User: The target is a dioxygenase: MTQGPRVYGSERDDPAPGPQPGRDYRELTGGPLDGQLIEVTGWTEEDITTGAYLITPHSAFGPGGRASYGPTFSRPDGPWVWEGDVP

The starting minibinder has 92 residues: SVPVYVYINVDEEEGRVTISLEFDEGKVKDPKEATLPIARHAKKVLKNFRGSYEEGKRRLVEALRKVAAPYGLEVPDEVSINMSKEYWDSLQ

Computed backbone of the complex, before any changes:
């Protein structure tokens, strides 16, 4: 069995970097965080539908840069797709 | 106050939204600190508002003005949205 998906923001040496029971997640598709999960436990429906700007050194702008993710208009409850990078 | 021009591009095939801002960064103390709240709020309004295309555009300008004001930025009456009314209506 290969590694399961990593949760965005888990530390490199985290022994359990994957999703945990009782928490809510959205899949990140495309871009620098492709294949990871973002935890949205306790987020409002409006905030989940909006998405987020996620800090990652793997964006086009390097350390301190951000990747934009959010669901598509047609699938507001679907995976968060990459919407480009920002500084 | 410094004008900020907001450009919203929608890829109607993929349903993706890209927000970009244009303003004189030399006249703003921390341009990066101002950019993210405005861009995120634009995305929030666009993805969550339900109603007519015209009302959505009006609601967007109103909301962005409130978010931009603390940063000394002024949003003009018109925001550039590269999204057809037909596409918007299909989402409702």
């Amino acid at each position: 069995m290969t590694q399961g998906p990593r949760v965005y923001g888990s530390e490199r040496d985290d022994p359990a970097p994957g999703p945990q029971p009782g928490r809510d997640y959205r899949e990140l598709t495309g871009g620098p965080l492709d294949g990871q999960l973002i935890e949205v436990t306790g987020w409002t429906e409006e905030d989940i539908t909006t998405g987020a700007y996620l800090i990652t050194p793997h964006s086009a702008f390097g350390p301190g840069g951000r990747a934009s993710y959010g669901p598509t208009f047609s699938r507001p409850d679907g995976p968060w797709v990459w919407e480009g990078d920002v500084p | 106050s410094v004008p900020v021009y907001v450009y919203i591009n929608v890829d109607e095939e993929e349903g993706r939204v890209t927000i970009s801002l244009e303003f004189d960064e030399g006249k703003v103390k921390d341009p990066k600190e101002a950019t993210l709240p405005i861009a995120r709020h634009a995305k929030k309004v666009l993805k969550n508002f339900r109603g007519s295309y015209e009302e959505g555009k009006r609601r967007l300008v109103e909301a962005l003005r409130k978010v931009a004001a603390p940063y000394g930025l002024e949003v003009p009456d018109e925001v550039s949205i590269n999204m057809s009314k037909e596409y918007w209506d299909s989402l409702q």

Where do they meet?

Model: The binder's first helix lies across target T50 and Y53, near the target's acidic E46, D47 and E83. Its first two strands and third helix meet target F73. All structures and outcomes here are computed, so experiments might show something different.

User: Binder K32 touches target G64 and P87 near R66, while L36 contacts target Y53 and R66, and A39 grazes Y53. What would you expect from K32->G, L36->G and A39->V together?

Model: Much weaker predicted binding. V39 rests against target Y53, but the glycines lose nearly all contact and may loosen the helix. The individual effects are unresolved.

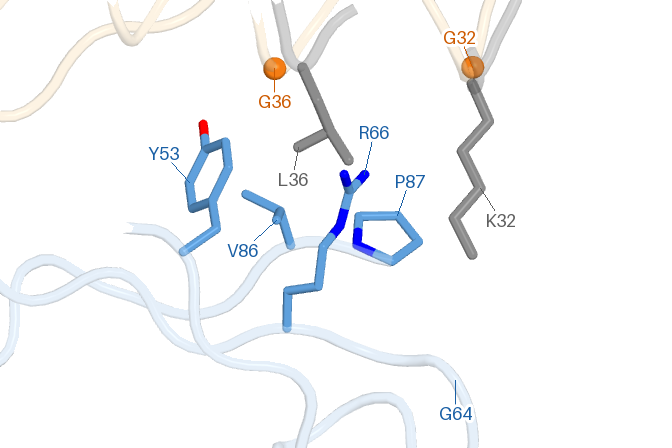
K32->G and L36->G near target Y53, R66 and P87, with old side chains gray, new ones orange and target residues blue. These views use one predicted model apiece and draw its polar contacts as dashes; the text counts only contacts that most of the models share.

User: Binder K43 hydrogen-bonds to target T50, S68 and Y69 and pairs with E83. Binder N48 bonds to target E46 and T50, while loop residue E13 has no lasting contact. Good or bad: E13->K, K43->R and N48->Q?

Model: Very bad, by prediction. No reliable bound arrangement emerges, so contacts cannot identify the cause.

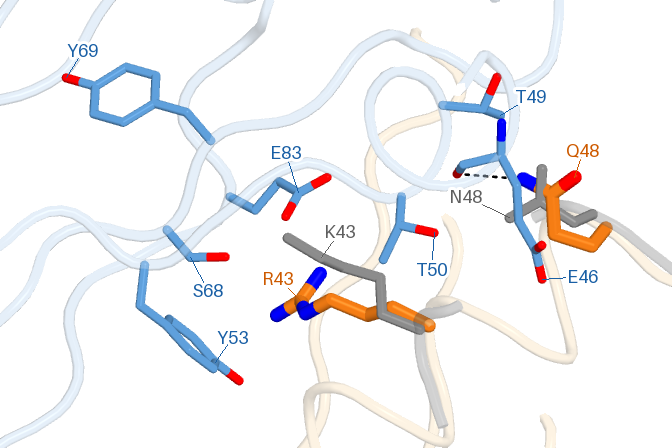
K43->R and N48->Q near target E46, T50 and E83.

User: V17, in the binder's second strand, touches target F73. Is V17->P favourable or unfavourable?

Model: Predicted favourable, and this becomes the working design. P17 keeps target F73 and reaches E83. Its rigid ring may suit the local backbone shape.

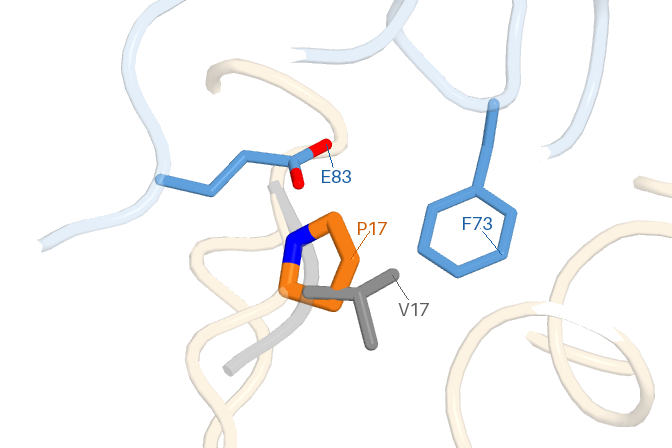
V17->P beside target F73 and E83.

User: What should K43->E alone do, given that lysine's bonds to target T50, S68, Y69 and E83?

Model: Probably weaken binding greatly, with no dependable complex predicted. Glutamate cannot donate those hydrogen bonds and likely repels target E83.

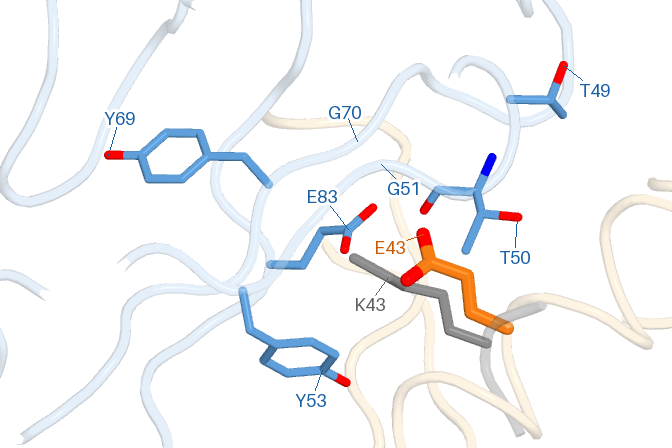
K43->E overlaid on the earlier pose, near target T50, Y69 and E83.

User: Y87, in the binder's third helix, only brushes target F73. Good or bad: Y87->R?

Model: Predicted to be very bad. R87 finds no steady partner, and binder R40 loses its salt bridge to target D47. The tyrosine may support the binder's own fold.

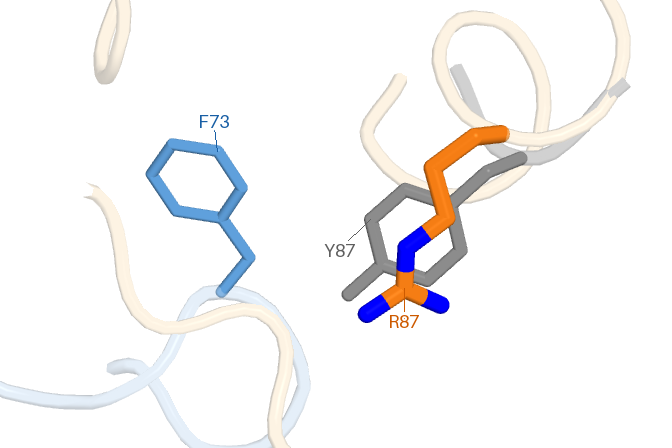
Y87->R near target F73.

User: G15, in the binder's second strand, shares a backbone hydrogen bond with target F73. Is G15->T favourable?

Model: Unfavourable in the prediction. T15 keeps that bond and leans on F73, and binder R16 gains a bond to target W82, but binder P17 loses target E83. A branched side chain may shift the strand.

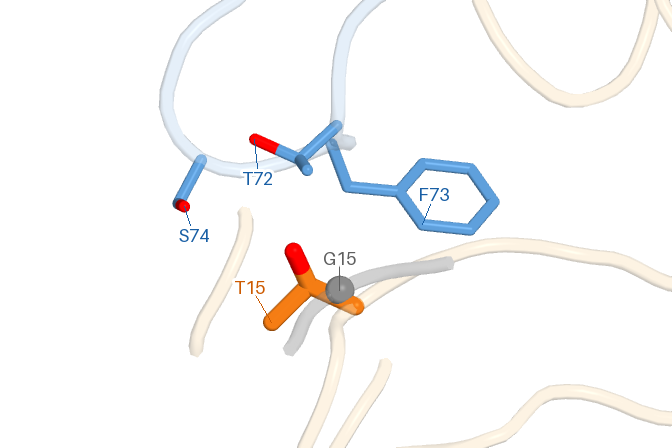
G15->T beside target T72, F73 and S74.

User: N48, on the binder's first helix, touches target E46 and hydrogen-bonds to T50. What do you expect from N48->K?

Model: Much weaker predicted binding, despite a new salt bridge to target E46. The bond to T50 disappears, suggesting that a short amide's fit matters more here than charge.

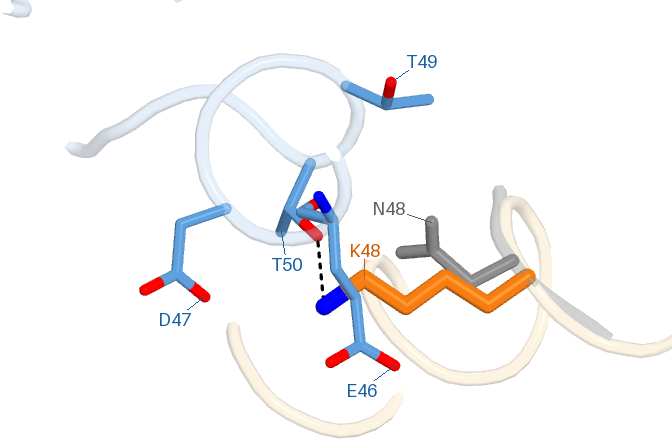
N48->K near target E46 and T50.

User: On the same helix, R40 forms a salt bridge with target D47 and touches Y53. Good or bad: R40->Y?

Model: Good, as modelled, so Y40 joins P17 in the working design. The ring lies against target T50 and Y53, and that packing may outweigh an exposed charge pair.

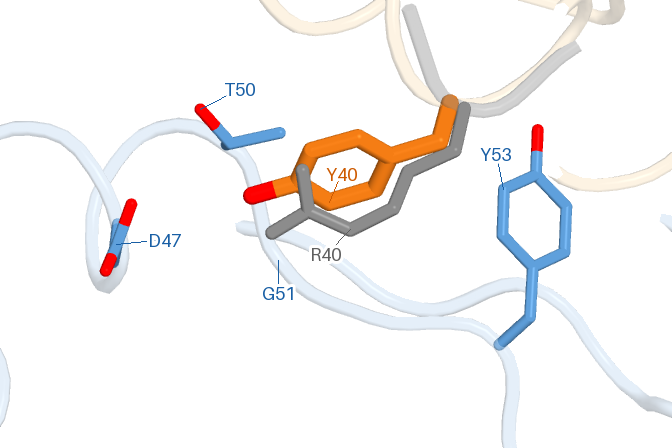
R40->Y near target D47, T50 and Y53.

User: Further along, binder L46 rests on target F73. Is L46->V favourable or unfavourable?

Model: Predicted unfavourable. V46 still touches F73, so the contacts explain little. Valine's shorter reach and poorer fit in helices may matter.

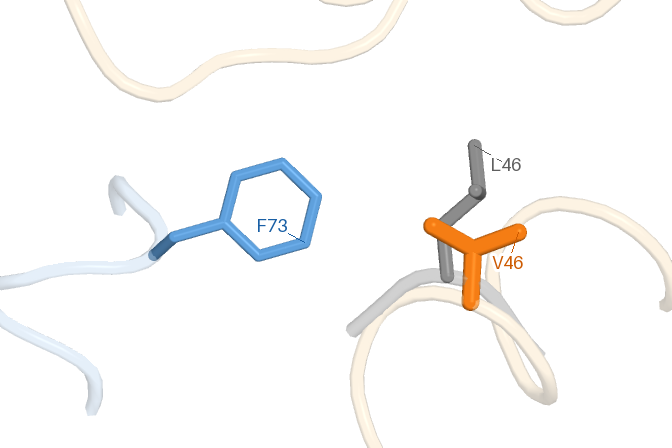
L46->V beside target F73.

User: And what would L46->R do at that same contact?

Model: It is expected to weaken binding sharply. R46 touches target F73, but binder K47 loses its contact with that ring. A charge probably sits poorly in this nonpolar cluster.

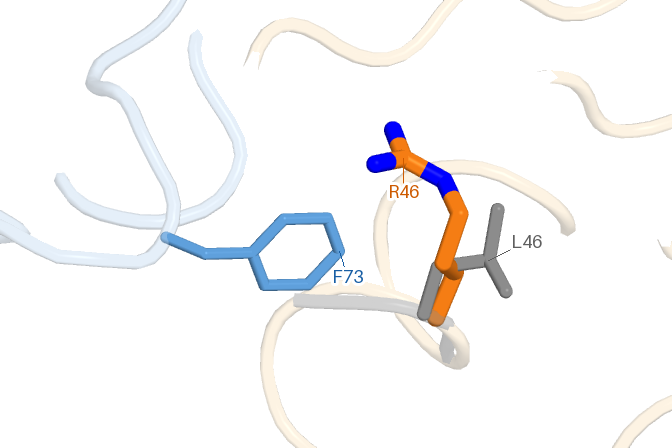
L46->R beside target F73.

User: K44, on the binder's first helix, lies against target E46 and T50. Good or bad: K44->R?

Model: Neither, by prediction, so K44 stays. R44 adds salt bridges to target E46 and D47, while binder N48 loses its bond to the E46 backbone. These changes may cancel.

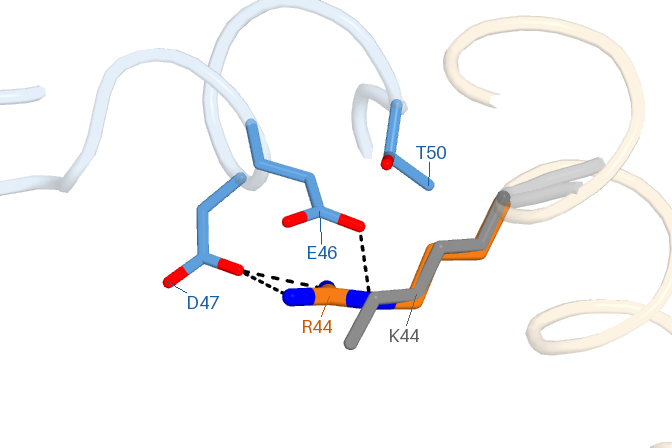
K44->R near target E46, D47 and T50.

User: Binder P17 currently touches target F73. Is P17->M favourable?

Model: Predicted unfavourable. Methionine also reaches F73, as valine does, which suggests that proline's advantage lies in its shape or rigidity.

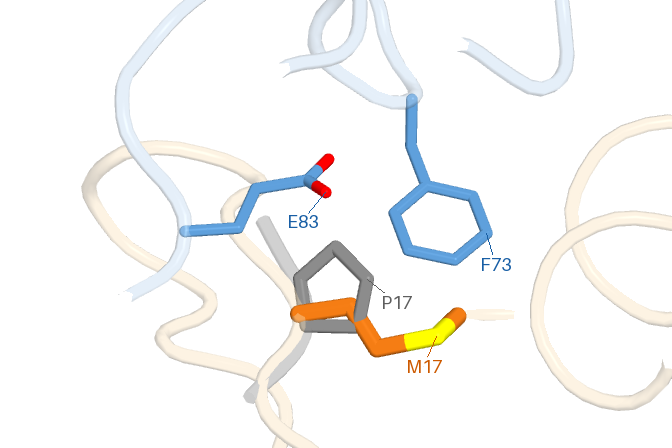
P17->M near target F73 and E83.

User: What about P17->V, K43->R and N48->Q together? The old residues contact target F73, the site around E83, and E46 and T50, respectively.

Model: Predicted binding falls steeply, with no trustworthy pose. Both designs containing K43->R and N48->Q fare this way, perhaps through disrupted hydrogen bonds, but neither edit appears alone.

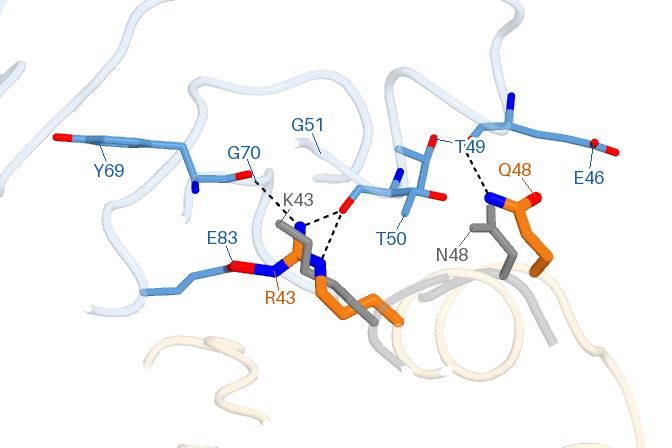
K43->R and N48->Q near target T50, Y69 and E83.

User: V10, in the binder's first strand, touches target F73. Binder L36 meets target Y53 and R66, and N48 bonds to target E46 and T50. Good or bad: V10->R, L36->I and N48->L?

Model: Very bad in the prediction, which settles on no clear complex. Burying a charge or removing the amide could each contribute.

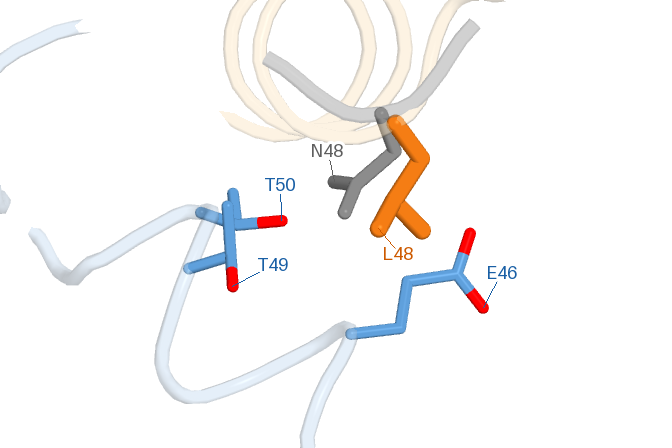
N48->L overlaid on the earlier pose, near target E46, T49 and T50.

User: Besides its polar bonds, binder K43 lies against target T50 and Y53. Is K43->W favourable or unfavourable?

Model: Strongly unfavourable, as computed, with no convincing placement. Tryptophan is probably too bulky, and it lacks the charge to pair with target E83.

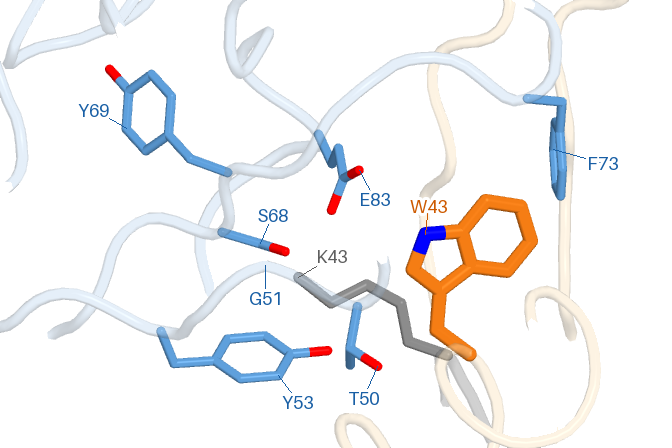
K43->W overlaid on the earlier pose, near target Y53, S68 and E83.

User: A39, on the binder's first helix, touches target Y53. Binder G26, in a loop, and I81, in the third strand, have no stable target contact. What do you expect from G26->S, A39->M and I81->L?

Model: Stronger predicted binding, and all three enter the working design. M39 spans target Y53 and V86, while S26 and L81 stay off the interface. Binder Y40 trades target Y53 for a hydrogen bond to D47, binder K44 pairs with D47, and binder M83 meets target F73. Methionine may fill spare room, but the credit cannot be assigned to one edit.

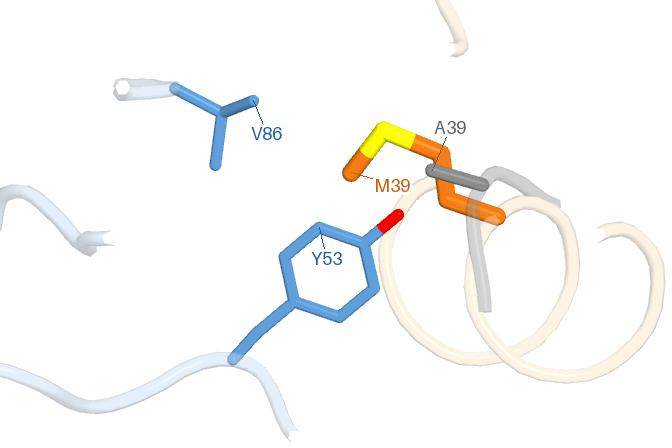
A39->M beside target Y53 and V86.

User: Which design is best overall?

Model: The one carrying V17->P, G26->S, A39->M, R40->Y and I81->L: SVPVYVYINVDEEEGRPTISLEFDESKVKDPKEATLPIMYHAKKVLKNFRGSYEEGKRRLVEALRKVAAPYGLEVPDEVSLNMSKEYWDSLQ

It is predicted to bind far better than the start, with a confidently modelled interface.

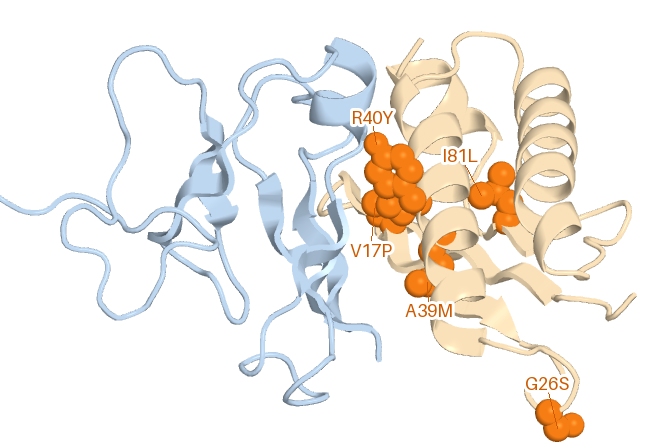
The final complex, with the target pale blue, the binder pale orange and side chains that differ from the start as orange spheres.

User: What does this target want from a binder?

Model: The predictions favour a helix with precisely placed polar groups. Lysine at binder 43 bonds to target S68 and the T50 and Y69 backbones, and shares E83 with binder K47. Asparagine at binder 48 bonds to target E46 and T50, while position 44 accepts lysine or arginine.

Around target F73, they favour glycine at binder 15, proline at 17, leucine at 46 and tyrosine at 87, with binder V10 and L91 completing the cluster. Near target T50 and Y53, they favour tyrosine at binder 40 and, on evidence from combined edits only, leucine at 36 and methionine at 39.

They argue against acidic or bulky aromatic residues at 43, lysine at 48, arginine at 46 or 87, and probably glycines in the contact helix. Although the site is acidic, extra salt bridges alone do not ensure better predicted binding.